The target, a DUF6894 domain-containing protein from Bradyrhizobium sp., had this sequence: MPRYFFNVYHDRALIDDEGEELPDKHTAWKEATMTTGQMLQSMDGSFLPGTEWRLEVTDEFANPLYVIHVIAEKPR

The starting binder was an antibody Fv: VH: QVQLKQSGPGLVQPGGSLSITCTVSGFSLTSAPDHWVRQSPGKGLEWLGVIFQYGIANYNTPFTSRLSINKDNSKSQVFFKMNSLQSNDTAIYYCARGKPGGLLMLAYWGQGTLVTVSA VL: DIQMTQSPVILSVSPGERVSFSCRASQSVSKFLHWYQQRTNGSPRLLIKYATVLQSGIPSRFSGSGSGTDFTLSINSVESEDIADYYCQQLYSLPLTFGAGTKLELK

Modelled complex:
Amino acid sequence: MPRYFFNVYHDRALIDDEGEELPDKHTAWKEATMTTGQMLQSMDGSFLPGTEWRLEVTDEFANPLYVIHVIAEKPR
Amino acid sequence: QVQLKQSGPGLVQPGGSLSITCTVSGFSLTSAPDHWVRQSPGKGLEWLGVIFQYGIANYNTPFTSRLSINKDNSKSQVFFKMNSLQSNDTAIYYCARGKPGGLLMLAYWGQGTLVTVSA
Amino acid sequence: DIQMTQSPVILSVSPGERVSFSCRASQSVSKFLHWYQQRTNGSPRLLIKYATVLQSGIPSRFSGSGSGTDFTLSINSVESEDIADYYCQQLYSLPLTFGAGTKLELK
Repeated sequence: MPRYFFNVYHDRALIDDEGEELPDKHTAWKEATMTTGQMLQSMDGSFLPGTEWRLEVTDEFANPLYVIHVIAEKPR
Repeated sequence: QVQLKQSGPGLVQPGGSLSITCTVSGFSLTSAPDHWVRQSPGKGLEWLGVIFQYGIANYNTPFTSRLSINKDNSKSQVFFKMNSLQSNDTAIYYCARGKPGGLLMLAYWGQGTLVTVSA
Repeated sequence: DIQMTQSPVILSVSPGERVSFSCRASQSVSKFLHWYQQRTNGSPRLLIKYATVLQSGIPSRFSGSGSGTDFTLSINSVESEDIADYYCQQLYSLPLTFGAGTKLELK
């Protein structure tokens, strides 16, 4: 069963050294979207405007499969 | 291998406080969130709260006024503190760990800590 | 809060039989449903993630199905080591909620 890695980049990198066995990359994408929502909610205001947050899904060979960018802006 | 080790059983008087330490080995505390769940005959499995990788906690609504979850990344320890315990708080308390790509997954569980609240 | 309802309360089966556990959510949880096994005096153990995906190290006789509100855990040939309580848990939203469990016993 393929293994996928979910790395988060913001003010620092949260590297997934464990990985998750999932049946395919489409399941990994669903996981990534849920993780993104949960991570943003968990920041409780620490995700400041003018910064970005990024989640990268890789396979076990470190090939990037998906990237989610979240960018916050403060309009004038 | 991920292992979660909890501090031993507790006897608490009504109105007292409960403190449990969960020591995580195998991975850094910053890699995944850590949850607390209790199990009692009356209420079954009950999720109490989580501390996320960035150190922010979220608590189940009935516990927000008396529950505190903190951690020390350098010691690989998660701290559970609950105040104002009553007899219906008697339960086995577990720490459980999610994954970087499954924050609300309870993939690894500690051995449990039996807490008895009696006069 | 999302309510999780498990049925039946107890399943009594002979070794080698197929058994199914039911879990129903009070609202759609999509595929965000996990199954746990808990043996006597043990901690819960993750069996099935996301309704259908076997956790690493879990025997292939376990399987899961369903999406939305209705979910099933199956053991296609029960073994004595499978005697335990089985719980479903939704992870669609906080607070996380569990079913009351189904006890599997041999007879």

Binder residues are marked VH or VL and numbered sequentially along each chain, and unmarked residues belong to the target. The structures were modelled rather than measured, so every effect on binding is a prediction.

The site combined an acidic loop, bearing D16, E18 and E20, with a helical face running from E31 to M43. VH K99 and VL K49 formed salt bridges to the loop, and VH F27 lay against it. Along the helix, VL Y50 hydrogen-bonded to E31, VH L103 covered T35, Q38 and M39, and CDR-H2 met S42 and M43. Each variant was compared with the baseline, the best design up to that point.

The first variant combined VH F27M with VL L91I, and the baseline was predicted to remain the better binder. The ring of VH F27 had rested on D17 and E18, whereas methionine found no lasting partner. VL 91 only grazed the target with either side chain. Loss of the aromatic contact was a plausible cause, although the swaps were not tested separately.

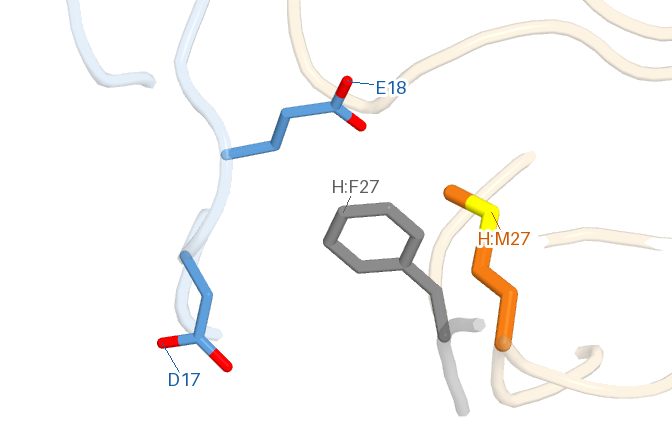
VH F27M beside D17 and E18, with the old side chain gray, the new one orange and target residues blue. In every panel, a dashed line is a polar contact in that particular model; the discussion ignores those that don't recur across predictions.

With VH G102N and VH M105H, both in CDR-H3, computed binding came out about equal to that of the baseline, which was retained. The asparagine met M34 and hydrogen-bonded to Q38, while the histidine, like the methionine, merely brushed E20. Nearby, VH L103 lost T35 and VH L104 lost Q38, so gains and losses may have cancelled.

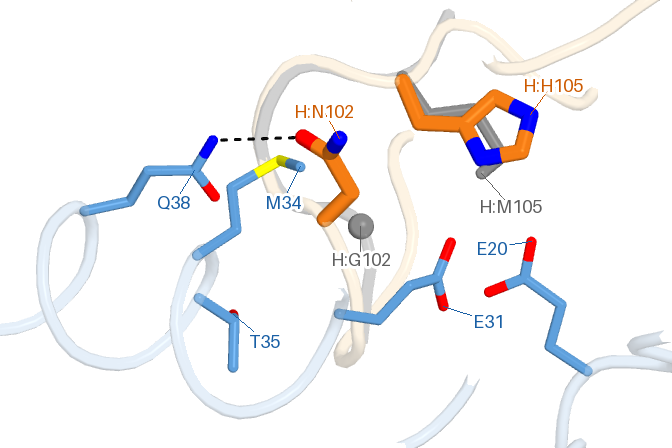
VH G102N and VH M105H with E20, E31, M34, T35 and Q38.

The binder was next altered by VH L103Q and VL K49G, and its predicted grip tightened. Glutamine kept the leucine's contacts with T35 and Q38 but let go of M39. In the framework, glycine gave up the lysine's salt bridge to E20 and its hydrogen bond to the E21 backbone. These losses did not explain the gain, though the cost of stripping water from a lysine can offset the value of its salt bridge. Both swaps entered the baseline.

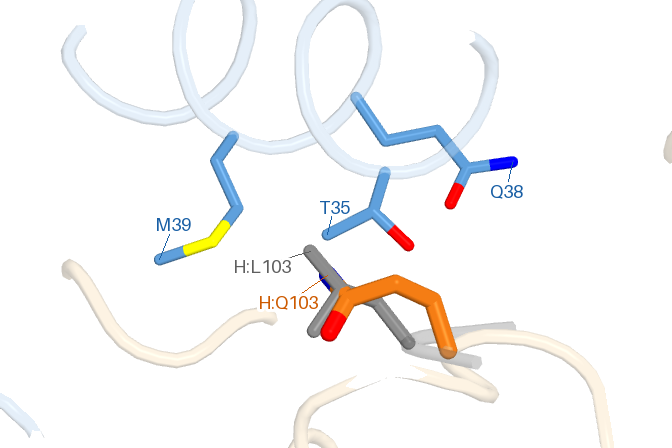
VH L103Q with T35, Q38 and M39.

Engineered into this baseline, VH P100F loosened modelled binding. The CDR-H3 proline had contacted D16 alone, and phenylalanine added F6, V8, L14 and M39. More hydrophobic contact was thus no guarantee of improvement. Proline may have held the loop in a useful shape, or the larger ring may have been accommodated only with strain.

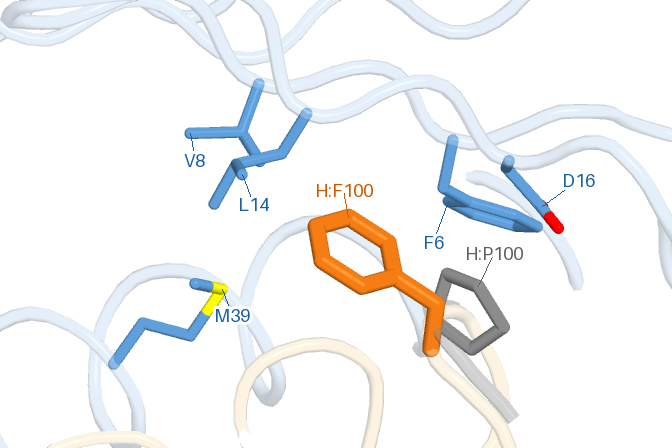
VH P100F among F6, V8, L14, D16 and M39.

Under VH G101P and VH Q103R, predicted binding was severely impaired. The glycine backbone had hydrogen-bonded to T35, and the glutamine had lain against T35 and Q38. The variant could not be placed reliably on the target, so its contacts were unknown. Proline restricts the backbone and lacks an amide hydrogen, while arginine adds bulk and charge, and either could have disrupted the fit of CDR-H3.

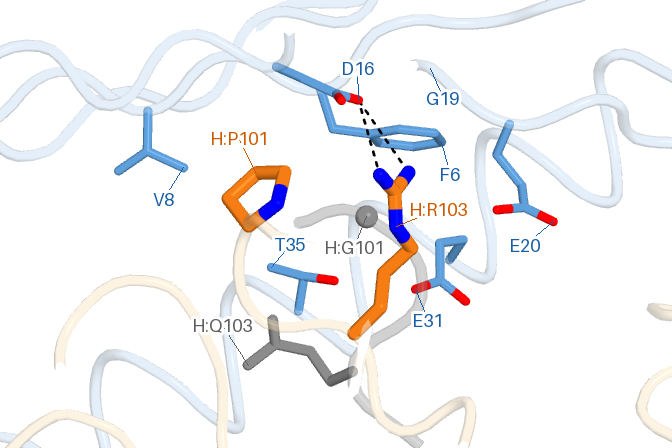
VH G101P and VH Q103R, with target residues including F6, E20, E31 and T35.

The modelled interaction of the VH Q53S variant with the target suffered. This CDR-H2 glutamine had made only glancing contact with M39, and the shorter serine made no stable contact. So small a change hardly accounted for the result, and the glutamine may also have supported its own loop.

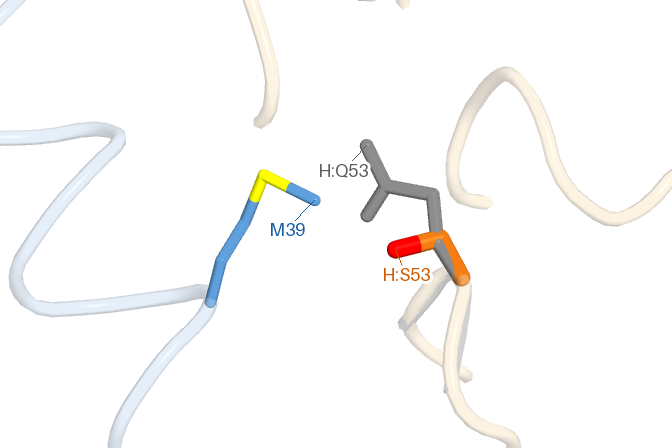
VH Q53S shown with M39.

Once VH G102I and VL Y92D were introduced, the variant was predicted to outperform the baseline, and both swaps were carried forward. Isoleucine exchanged the glycine's backbone hydrogen bond to E20 for packing against F6, E20 and E31, and VH Q103 reached M39. In CDR-L3, a tyrosine that had scarcely met M34 became an aspartate salt-bridged to K30. Better filling of space, the new charge pair or both could have been responsible.

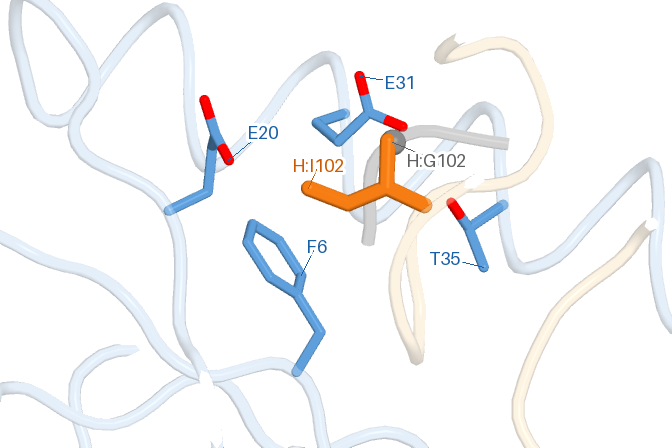
VH G102I with F6, E20, E31 and T35.

With VH I56K and VL S30Y, computed binding came out far weaker than for the baseline. The CDR-H2 isoleucine had sat against S42 and D44, but lysine only skimmed Q41, and VH F52 lost S42 too. In CDR-L1, tyrosine traded the serine's hydrogen bond to K30 for one to D24, and packed against D24, H26 and T27. These additions apparently did not repay what was disturbed, though neither swap could be blamed alone.

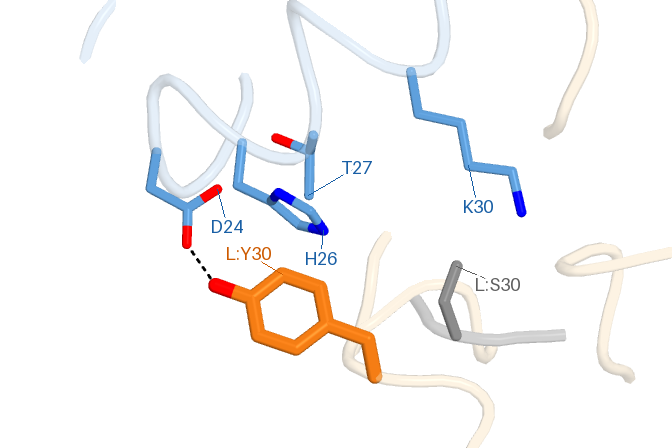
VL S30Y with D24, H26, T27 and K30.

The swaps VH L104S and VL G49K loosened the binder's predicted grip. Leucine had packed against Q38, which serine could hardly reach. The restored framework lysine recovered its salt bridge to E20, so for a second time the design with that bridge fared worse than the one without. On both occasions, however, a CDR-H3 swap obscured the lysine's own effect.

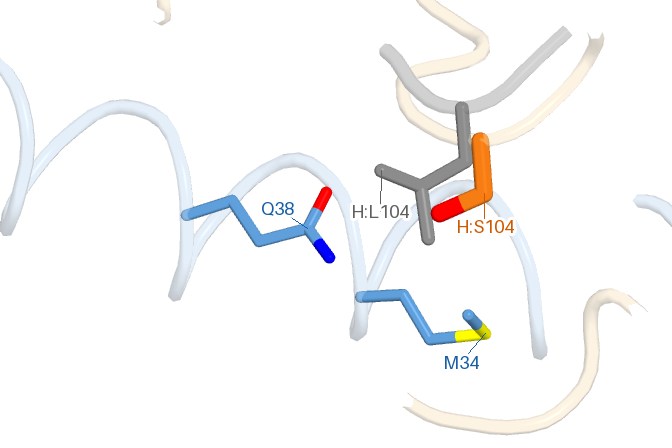
VH L104S beside M34 and Q38.

Built into the baseline together, VH I56K and VH L104S weakened modelled binding. This time the lysine kept contact with S42 and formed a salt bridge to D44, while the serine hydrogen-bonded to E31 in place of the leucine's packing on Q38. Polar bonds must compete with water, and these may have been worth less than the aliphatic packing they replaced.

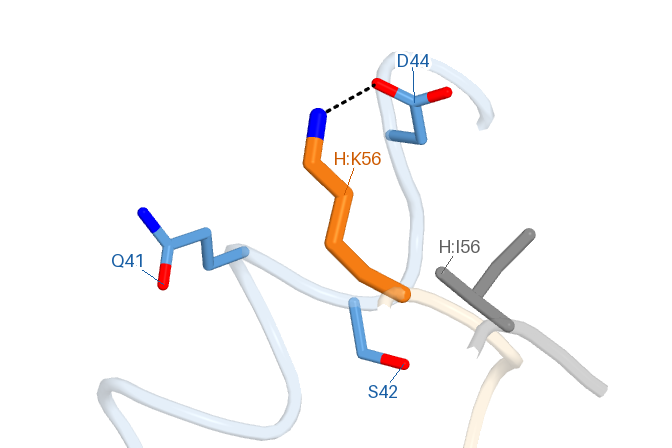
VH I56K with Q41, S42 and D44.

Predicted binding under VH Y54R was essentially preserved, and the baseline stayed as it was. The CDR-H2 tyrosine had covered M39 and M43. Arginine, whose long stem can also pack against nonpolar groups, kept M43 and formed a salt bridge to D11, which may have made up for the loss of M39.

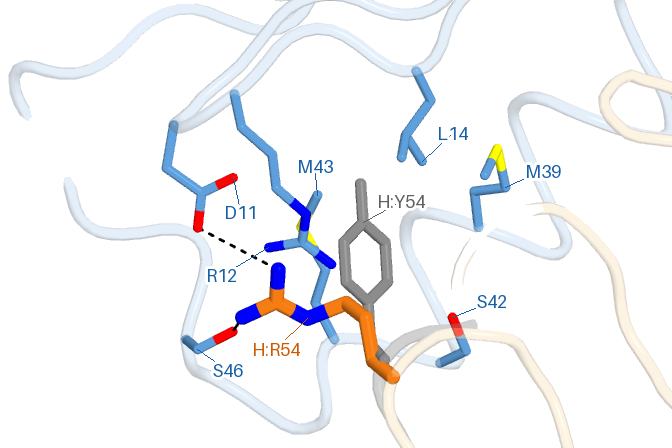
VH Y54R, with target residues including D11, L14, M39 and M43.

In the VH I102N variant, the computed interaction benefited, and the swap joined the baseline. Asparagine lost the isoleucine's contact with F6 but stayed against E20 and E31. Its neighbor VH Q103 exchanged packing on Q38 and M39 for a hydrogen bond to Q38, and VH Y54 gained L14. An amide probably suited a place between two glutamates better than a hydrocarbon did. Asparagine had brought no net gain earlier, but then it had replaced glycine, accompanied VH M105H and made different contacts.

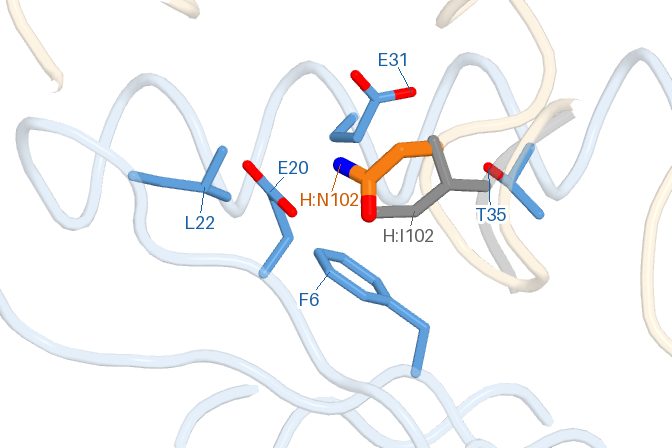
VH I102N among F6, E20, L22, E31 and T35.

When VH F27Y was paired with VL Y50P, the baseline was predicted to be much the better binder. The new VH tyrosine lay against D17 and E18 and added a hydrogen bond to E18. In CDR-L2, however, VL Y50 had packed against L22, P23 and T27 and hydrogen-bonded to E31, whereas proline only grazed E31 and M34. The whole binder shifted on the target. Removal of that well-connected ring seemed the likelier cause, though it was not isolated.

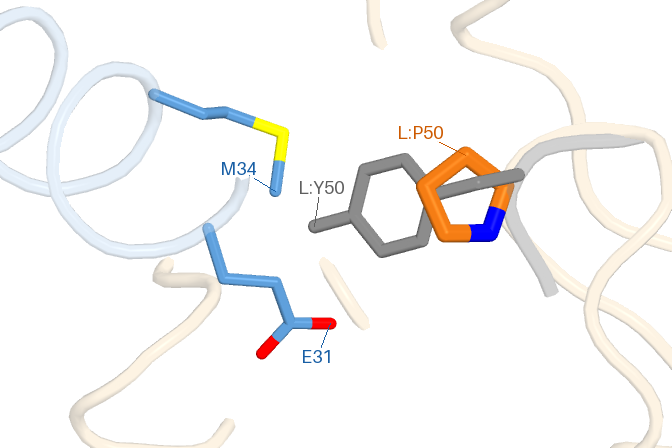
VL Y50P near E31 and M34, with the old binder laid onto the new pose.

With VH M105I, modelled binding came out weaker than for the baseline. Methionine had rested against E20, but isoleucine made only marginal contact, and VH N102 lost E20 as well. A flexible, unbranched side chain may have fitted beside the acidic loop more readily than a shorter one branched near the backbone.

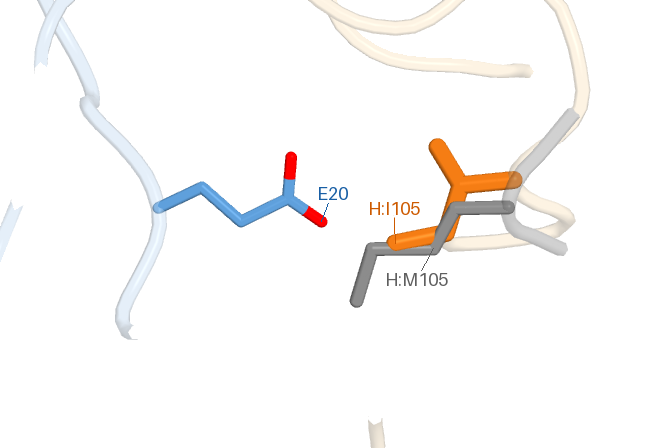
VH M105I shown with E20.

The binder was altered by VH G101S, and its predicted grip loosened greatly. Serine met F6 and hydrogen-bonded to E20, but the glycine's backbone bond to T35 disappeared, as did the bond from VH K99 to the G19 backbone. Even a small side chain seemed to unseat the loop, suggesting that this position needed the compactness or backbone freedom of glycine. The earlier variant containing VH G101P was consistent with that reading.

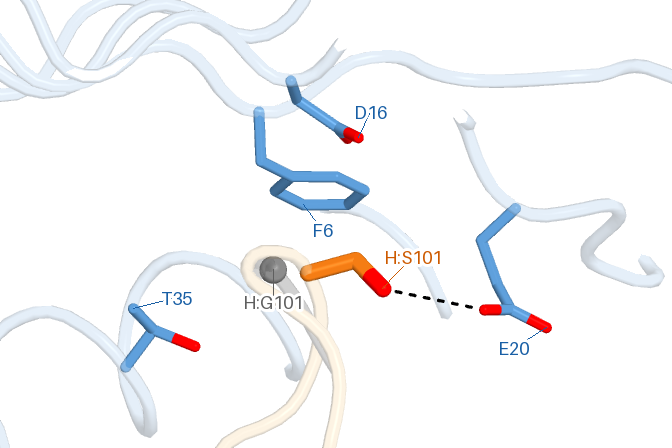
VH G101S with F6, D16, E20 and T35.

The best design overall carried VH G102N, VH L103Q, VL K49G and VL Y92D. Its interface was modelled with confidence, and it was predicted to bind far better than the starting Fv.

Its sequence was: VH: QVQLKQSGPGLVQPGGSLSITCTVSGFSLTSAPDHWVRQSPGKGLEWLGVIFQYGIANYNTPFTSRLSINKDNSKSQVFFKMNSLQSNDTAIYYCARGKPGNQLMLAYWGQGTLVTVSA VL: DIQMTQSPVILSVSPGERVSFSCRASQSVSKFLHWYQQRTNGSPRLLIGYATVLQSGIPSRFSGSGSGTDFTLSINSVESEDIADYYCQQLDSLPLTFGAGTKLELK

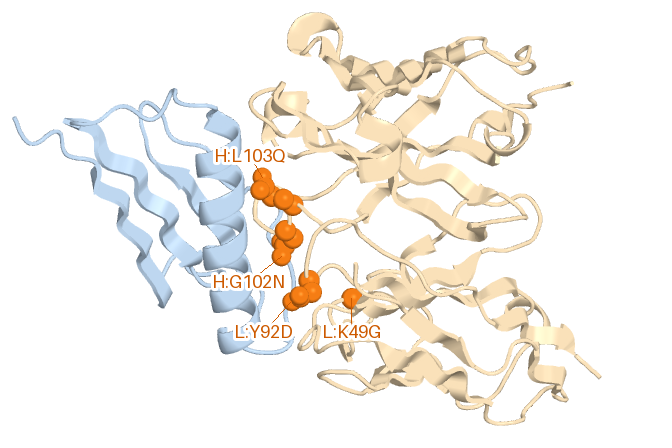
The final complex, with the target pale blue, the binder pale orange and side chains that differ from the start as orange spheres.

Against this target, the predictions favored a CDR-H3 that spanned the acidic loop and the helix. Single swaps supported proline at VH 100, methionine at VH 105, asparagine over isoleucine at VH 102 between E20 and E31, and above all glycine at VH 101, its backbone bonded to T35. They also supported glutamine at VH 53 in CDR-H2, while VH 54 accepted tyrosine or arginine. VH K99, never varied, supplied a positive partner for E20.

Paired swaps pointed, less certainly, to aromatic rings at VH 27 and VL 50, aliphatic side chains at VH 56 and VH 104, glutamine at VH 103 and glycine at VL 49, with serine at VL 30 and aspartate at VL 92 engaging K30. The predictions disfavored added bulk at VH 100 or VH 101, and variants that gained new contacts while surrendering the packing of VL Y50, VH I56 or VH L104.